The starting design was a nanobody modelled against a HicB-like antitoxin domain from Pseudomonadota. Every structure and every gain, loss or lack of change below was a computational estimate, not a measurement.

Target sequence: MIYPIVIETGSETRAFSVIVPDLPGCFSAGDTFDESVNCAAEAITSWIEEAIENGQNVPFPSSLDQLRAGSEWIGPDWIWGFVAVNPALFDESVERIKITLPRRILARLDRRARKENETRSGMIAKLALTV

Starting nanobody: QVQLQESGGGLVQPGGSLRLSCAASGSISRHNMMGWYRQTPGNQRELVATITTGGLKYYADSLKGRFTISRENAENTVYLQMNSLKPEDTAIYYCKYEQELSRSGIAKYWGQGTQVTVSS

A model of the two together, with the target as the first chain:
């Protein structure tokens, strides 16, 4: 999936800032253009994961033409771009995997899963979502 | 760590105005976003407005034209000017601060909230 982004052009005294019109409150920034754009994909991923965890709808990307037609982000201060996000973020299908862990580590995982009323697989998924 | 101090809420009549402020202190990054969310009982927090250190503003569509966000970077303070207030604007307003961390993604901090009540 590809989200249009809006970049405020920066300078030596101003940061490059990025917003995502389809994702309210999604933000990234950097001292350089490249830094701000590189961080935007992570920001979009984080926004989408949080929305899914909270049971909120994730807006589909709008067309660039639609967003530009109704926007105030026209002119030399604004650069429009695109950020691709991994479609697997939206894939709730299950994949069977095999892993090998030291017995001591597996015991820790299972104790935490029991304490939090989770299956082993559920605990692994929960830990992967933790920052 | 970042601490947020909100002020400016209260009771106001329909059509009135309020100005909320939120000062951030602690480990403040050069590049951050501050903003306001609001929440009514039984509902999720909804975005009101955000502003970056560079001045890039975003408003919820339903509030555009009535609310204005601004900030003072020297004091890391964000303001929300709310005009033409309506009873449906009654909510707890939360300040939010976000900054990017190079290895940890995005750090997010919330204020304690300030009540805004619009009633005759």
């Amino acid at each position: 999936m590809i989200y249009p982004i809006v970049i405020e052009t920066g300078s030596e005294t101003r940061a490059f800032s990025v917003i995502v019109p389809d994702l309210p409150g999604c933000f990234s920034a950097g001292d350089t253009f490249d830094e701000s754009v590189n961080c935007a994909a992570e920001a979009i991923t984080s926004w989408i994961e949080e929305a899914i965890e909270n049971g909120q709808n994730v807006p589909f990307p709008s067309s660039l033409d639609q967003l530009r037609a109704g926007s105030e982000w026209i002119g030399p201060d604004w650069i429009w771009g695109f950020v691709a996000v991994n479609p697997a973020l939206f894939d709730e299908s299950v994949e069977r995997i095999k892993i090998t862990l030291p017995r001591r580590i597996l015991a820790r995982l299972d104790r935490r899963a029991r304490k939090e009323n989770e299956t082993r697989s559920g605990m692994i998924a929960k830990l992967a979502l933790t920052v | 760590q970042v601490q947020l101090q909100e002020s400016g809420g209260g009771l106001v009549q329909p059509g009135g105005s309020l100005r909320l402020s939120c000062a951030a202190s602690g480990s403040i990054s050069r590049h951050n976003m501050m903003g306001w969310y609001r929440q009514t009982p039984g509902n999720q927090r909804e975005l009101v407005a955000t502003i970056t250190t560079g001045g890039l503003k975003y408003y919820a569509d339903s509030l555009k034209g009535r609310f204005t966000i601004s900030r003072e970077n020297a004091e890391n303070t964000v303001y929300l000017q709310m005009n033409s207030l309506k009873p449906e604007d009654t909510a707890i307003y939360y300040c939010k601060y976000e900054q990017e961390l190079s290895r940890s993604g995005i750090a997010k901090y919330w204020g304690q909230g300030t009540q805004v009540t619009v009633s005759s």

Numbering runs sequentially along each chain, without an antibody scheme. CDR1 sat against target Ala15 and Phe27 to Asp31, while CDR2 covered target Ser17, Ile19, Pro21, Pro24 and Trp78. CDR3 reached the helix bearing target Cys39 and Glu50. Framework Gln44 and Leu47 met target Gln56 and Pro24, respectively. Each trial mutated the best nanobody so far, called the parent sequence.

## Trial 1

H31K replaced a CDR1 histidine that lay on target Ala15, Ala29 and Gly30 and hydrogen-bonded to Asp31. E100R replaced a CDR3 glutamate touching target Ser28, Ala29 and Cys39. The pair was predicted to be very helpful and became the parent sequence. Lys31 formed salt bridges with target Asp31 and Glu35, and Arg100 with Glu42, suggesting that positive charge suited this acidic surface.

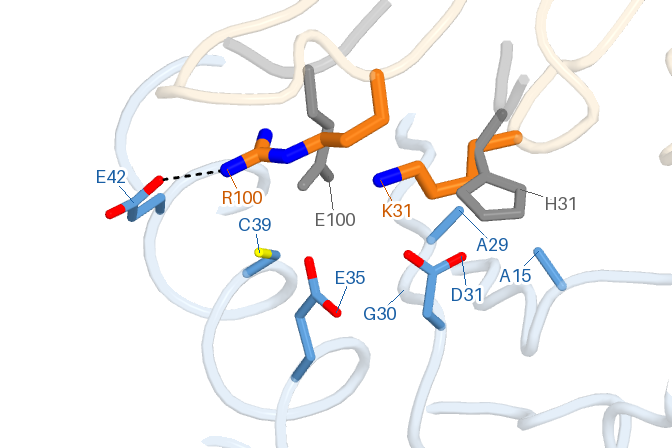
H31K and E100R (old side chains gray, new orange) near target Asp31, Glu35 and Glu42 (blue). The close-ups each come from a single predicted structure, whose polar contacts are dashed; the discussion ignores those that don't recur across predictions.

## Trial 2

R30S removed a salt bridge to target Asp31. L56F altered a leucine against target Glu8, Ile19, Trp73 and Trp78, and K57F a lysine whose backbone bonded to Trp73. The set was predicted to be harmful. Both phenylalanines found hydrophobic contacts, but these apparently did not offset the missing polar bonds and looser CDR1 packing.

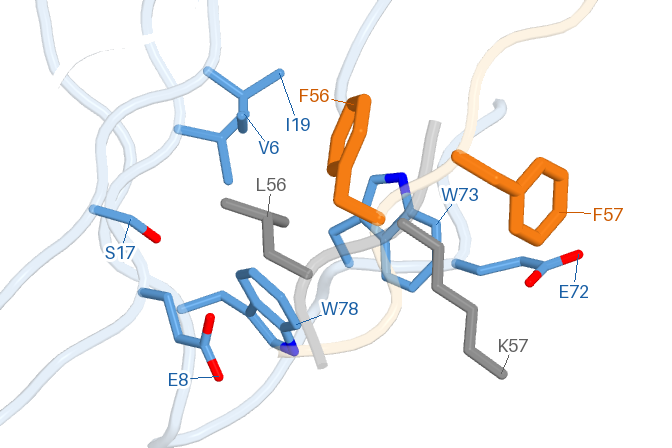
L56F and K57F beside target Val6, Ile19, Trp73 and Trp78.

## Trial 3

R30L and R100I replaced the partners of target Asp31 and Glu42, while T52Y enlarged a CDR2 threonine touching target Glu8, Ser17 and Phe27. The prediction was strongly harmful, with no reliable binding mode. Lost charge pairing or crowding by tyrosine could have been responsible.

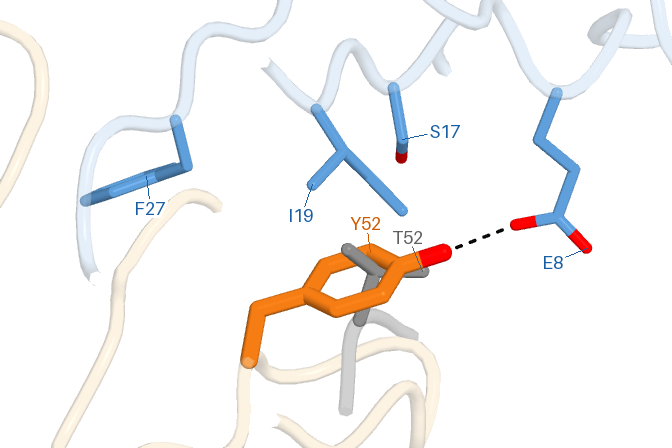
T52Y near target Glu8, Ser17 and Phe27.

## Trial 4

G54A changed a glycine whose backbone bonded to target Glu8, Y59L a tyrosine grazing target Glu72, and R100S the partner of target Glu42. Together they were predicted to be very harmful. Ser100 bonded to the backbone of target Ala29 but offered no charge. Hydrogen bonds from CDR2 to target Glu8 and Trp73 also disappeared, perhaps because alanine distorted the turn.

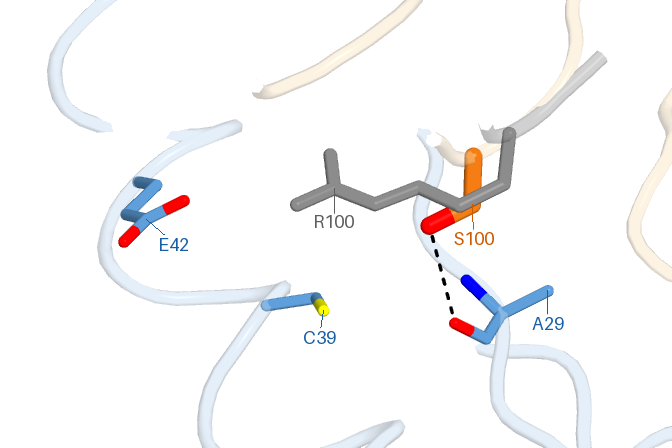
R100S with target Ala29, Cys39 and Glu42.

## Trial 5

K31H restored histidine opposite target Asp31 and Glu35, and S104K changed a CDR3 serine at the fringe of target Glu42. A large harmful effect was predicted. His31 retained only target Ala15, while Lys104 remained peripheral, so the lost salt bridges were the likelier cause.

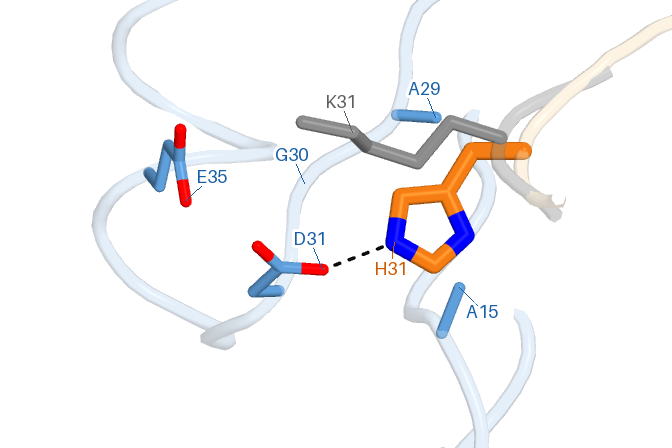
K31H beside target Ala15, Asp31 and Glu35.

## Trial 6

L56P replaced the leucine lying against target Ile19, Trp73 and Trp78, and E98G a glutamate skimming target Gly25 and Phe27. These mutations were predicted to be severely harmful, and the complex could not be placed reliably. Proline probably filled the hydrophobic patch poorly, and either mutation could have reshaped its loop.

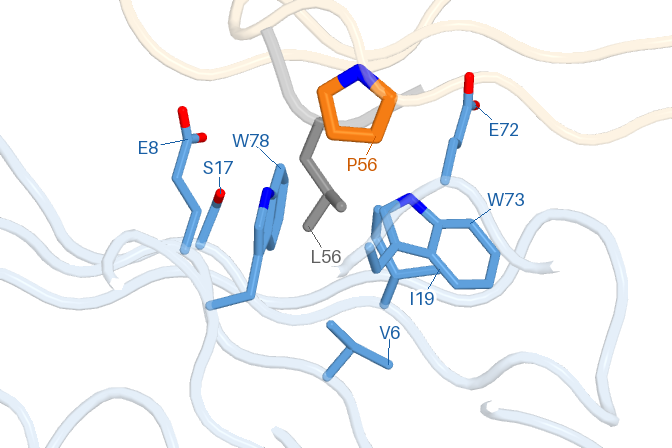
L56P near target Ile19, Trp73 and Trp78.

## Trial 7

K31N removed the charge facing target Asp31 and Glu35, M33V shortened a methionine on target Phe27, and L56R changed the leucine beside target Ile19. The combination was predicted to be very harmful, leaving no dependable docked model. Neutralizing position 31 while charging a hydrophobic contact offered a plausible explanation.

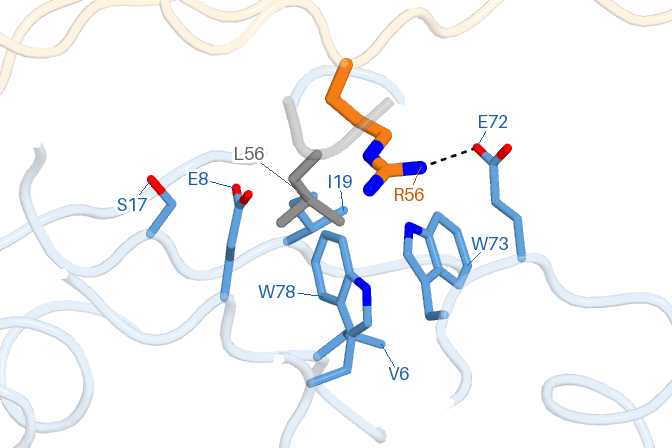
L56R near target Glu8, Ile19 and Trp78.

## Trial 8

N32S and Y59S changed residues that only brushed target Phe27 and Glu72, respectively. They were predicted to be harmless but brought no gain, so the parent sequence stayed. Ser32 remained marginal and Ser59 had no lasting contact, suggesting that neither original side chain contributed much. The lost bond from nanobody Tyr58 to target Pro21 had little apparent cost.

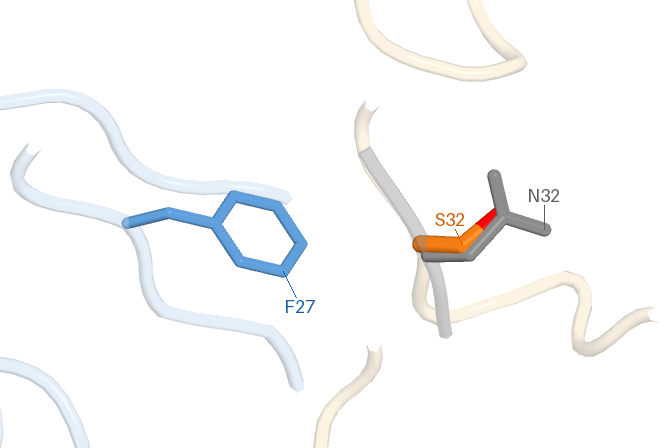
N32S beside target Phe27.

## Trial 9

M33V and I106Y changed CDR1 and CDR3 residues resting on target Phe27, and T53R a threonine just reaching target Arg14. This set was predicted to be helpful and was carried forward. Val33 kept its contact, and Arg53 stayed peripheral. Tyr106 covered target Phe27, Ser28 and Ala43 and hydrogen-bonded to Ser28. Its ring and hydroxyl may have suited this mixed surface, although the mutation was not tested alone.

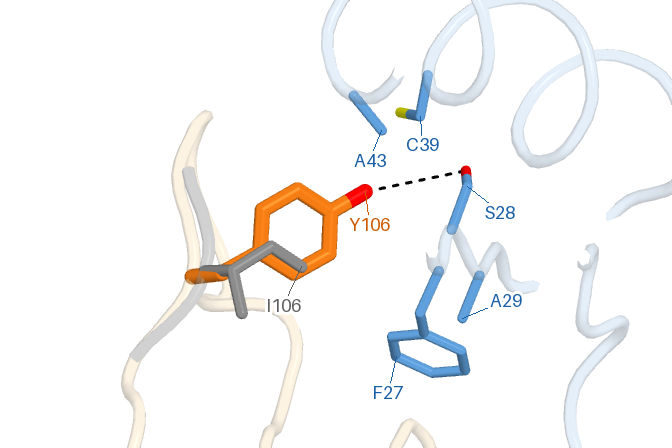
I106Y with target Phe27, Ser28 and Ala43.

## Trial 10

V33T altered the valine on target Phe27, G55S a glycine whose backbone bonded to target Glu8, and R100K the arginine against target Cys39. The changes were predicted to be neutral and were not retained. These contacts all survived, probably because threonine preserved shape, lysine preserved charge, and the backbone bond needed no particular side chain.

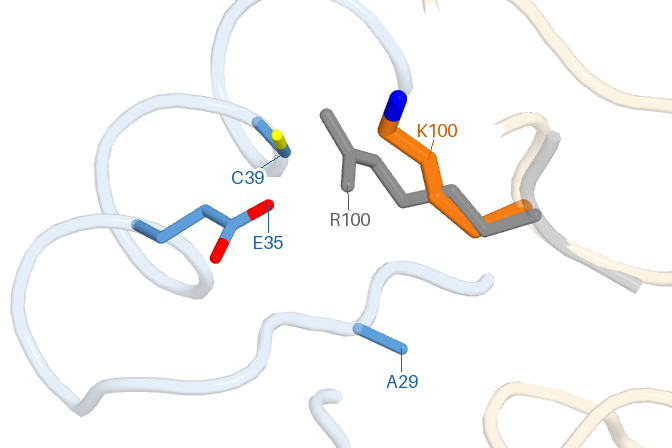
R100K near target Ala29, Glu35 and Cys39.

## Trial 11

R30S and K31N removed the CDR1 charges paired with target Asp31. The arginine had also held target Arg14, and the lysine Ala15, Ala29 and Gly30. The result was predicted to be strongly harmful. Ser30 lost steady contact and Asn31 kept only target Ala29, consistent with a need for length and positive charge here.

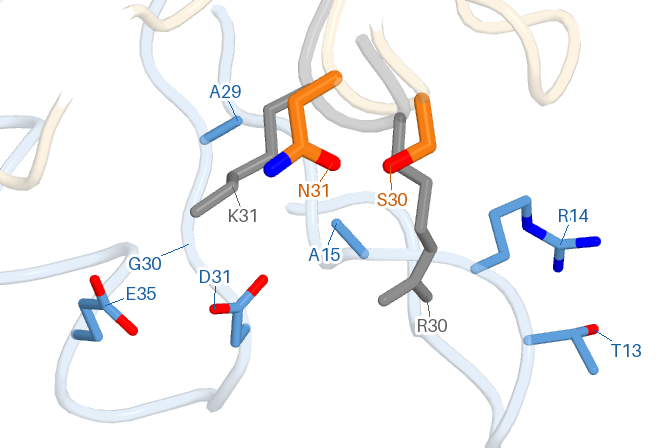
R30S and K31N with target Arg14, Ala29 and Asp31.

## Trial 12

T52K replaced the threonine touching target Glu8 and Ser17, and L56V shortened the leucine spanning target Val6, Glu8, Ile19, Trp73 and Trp78. Modelling predicted a very harmful effect and gave no trustworthy arrangement. Lysine may have been too long despite the nearby glutamate, or valine too short.

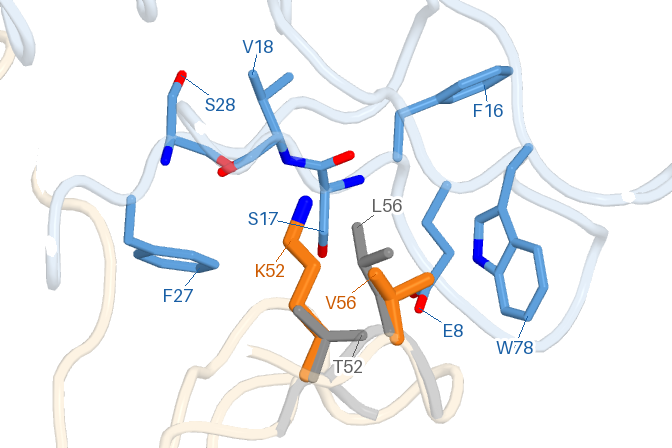
T52K and L56V, overlaid on the parent pose, near target Glu8, Ser17 and Trp78.

## Trial 13

Y58R replaced a CDR2 tyrosine lying on target Ile19, Pro21, Pro24 and Trp73, while Y59V changed one without a lasting contact. The pair was predicted to be harmful. Arg58 preserved the hydrogen bond to the backbone of target Pro21 but lost Ile19, suggesting that a ring fitted this nonpolar surface better. Val59 remained uninvolved.

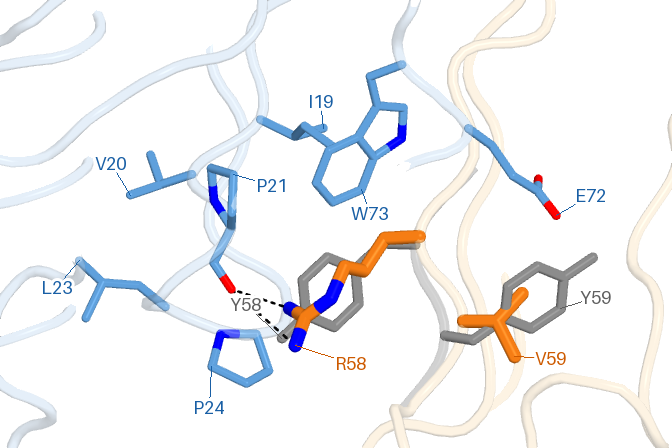
Y58R and Y59V near target Ile19, Pro21, Pro24 and Trp73.

## Trial 14

V33P changed the valine on target Phe27, Q99E a glutamine with no regular partner, and G105S a glycine close to target Glu42. The predicted effect was highly harmful, and no credible complex emerged. Proline may have disrupted the backbone, or the added negative charge may have opposed the acidic target.

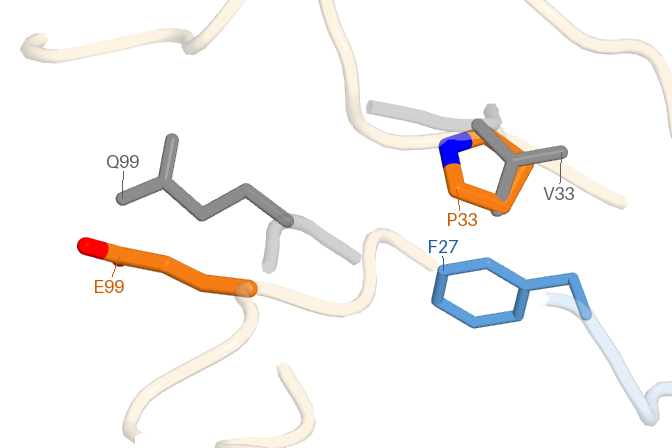
V33P and Q99E with target Phe27.

## Trial 15

G54D changed the glycine bonded through its backbone to target Glu8, and Y59I the noncontacting tyrosine. They were predicted to be very harmful. The nanobody shifted, with Asp54 bonding to the backbone of target Ala15 and CDR1 losing its hold on Arg14 and Ala15. Ile59 found no partner. As with alanine, a side chain at position 54 may have strained the turn, here compounded by repulsion from target Glu8.

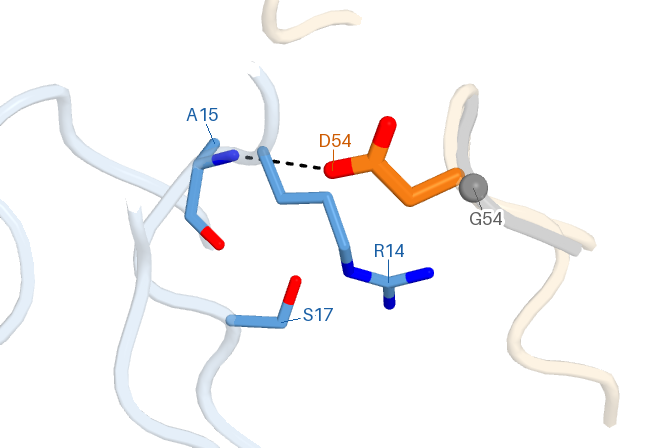
G54D near target Arg14, Ala15 and Ser17, with the parent nanobody overlaid on the variant's pose.

## Trial 16

R53P replaced an arginine grazing target Glu8 and Thr13, L56N the leucine on the patch around target Ile19, and K108R the partner of target Glu50. This set was predicted to be strongly harmful, with the placement left uncertain. Arginine conserved the charge, so the CDR2 mutations were likelier causes, through backbone restriction or lost hydrophobic packing.

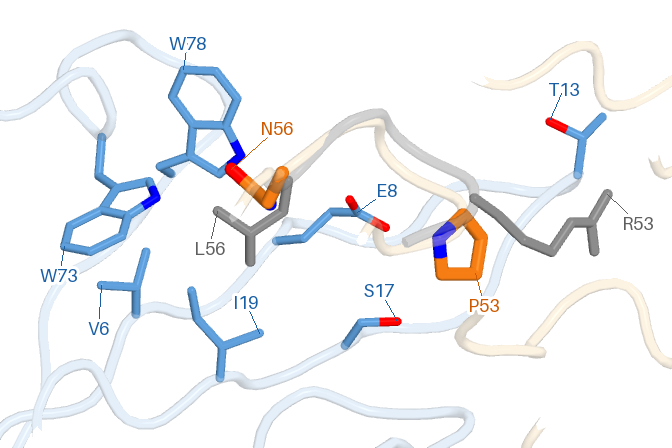
R53P and L56N, overlaid on the parent pose, near target Glu8, Ile19 and Trp78.

## Trial 17

G55F and K57R changed residues whose backbones bonded to target Glu8 and Trp73, respectively, and L101V a leucine with no persistent contact. The mutations were predicted to be helpful and entered the parent sequence. Arg57 kept its bond, Phe55 only skimmed target Glu8 and Trp78, and Val101 made no steady contact. The salt bridge from nanobody Arg30 to target Asp31 was lost, as were some bonds to Glu8, so the contacts did not explain the gain.

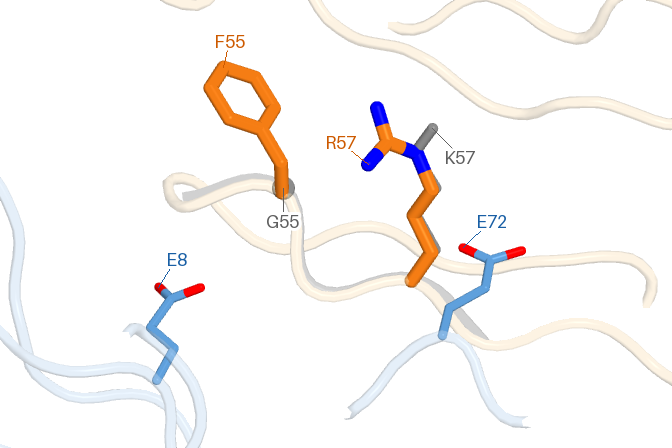
G55F and K57R with target Glu8 and Glu72.

## Trial 18

T52G removed the side chain meeting target Glu8 and Ser17. R100P replaced an arginine now paired with target Glu35, and Y106K the tyrosine on target Phe27 and Ser28. A strongly harmful outcome was predicted. Gly52 and Pro100 lost steady contact, and Lys106 touched target Ala43 and the Phe27 backbone. Losses across CDR2 and CDR3 probably acted together.

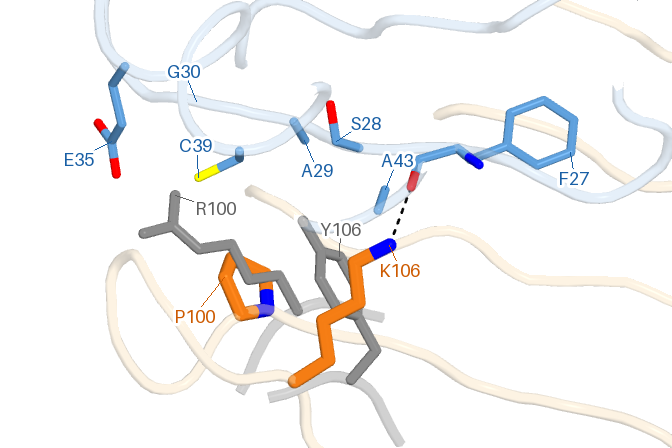
R100P and Y106K near target Phe27, Ser28, Glu35 and Cys39.

## Final design and target preferences

The best design came from trial 17 and carried H31K, M33V, T53R, G55F, K57R, E100R, L101V and I106Y. Its interface was modelled with confidence, and it was predicted to be a large improvement on the start.

Final nanobody: QVQLQESGGGLVQPGGSLRLSCAASGSISRKNVMGWYRQTPGNQRELVATITRGFLRYYADSLKGRFTISRENAENTVYLQMNSLKPEDTAIYYCKYEQRVSRSGYAKYWGQGTQVTVSS

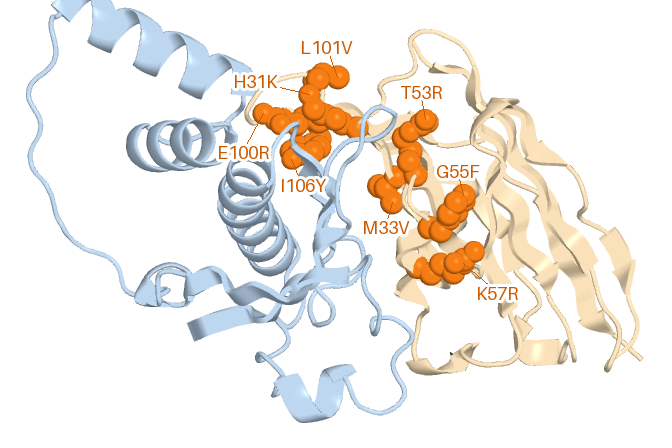
The final complex, with the target pale blue, the nanobody pale orange and mutated side chains as orange spheres.

The predictions favored long, positive side chains facing target Asp31, Glu35 and Glu42: lysine at nanobody position 31 and arginine or lysine at 100, supported by Arg30 on the loop around target Arg14. In CDR2, they favored Thr52 and Gly54 beside target Glu8, Leu56 on the hydrophobic patch around target Ile19, and Tyr58 over target Pro21 and Pro24. Target Phe27 suited valine or threonine at nanobody position 33 and tyrosine at 106, while positions 32 and 55 accepted substitutions.

The predictions argued against removing positive charge at 31 or 100, replacing Thr52, Gly54 or Leu56, and introducing proline into the binding loops. Because mutations were always combined, these preferences for individual positions remained inferences.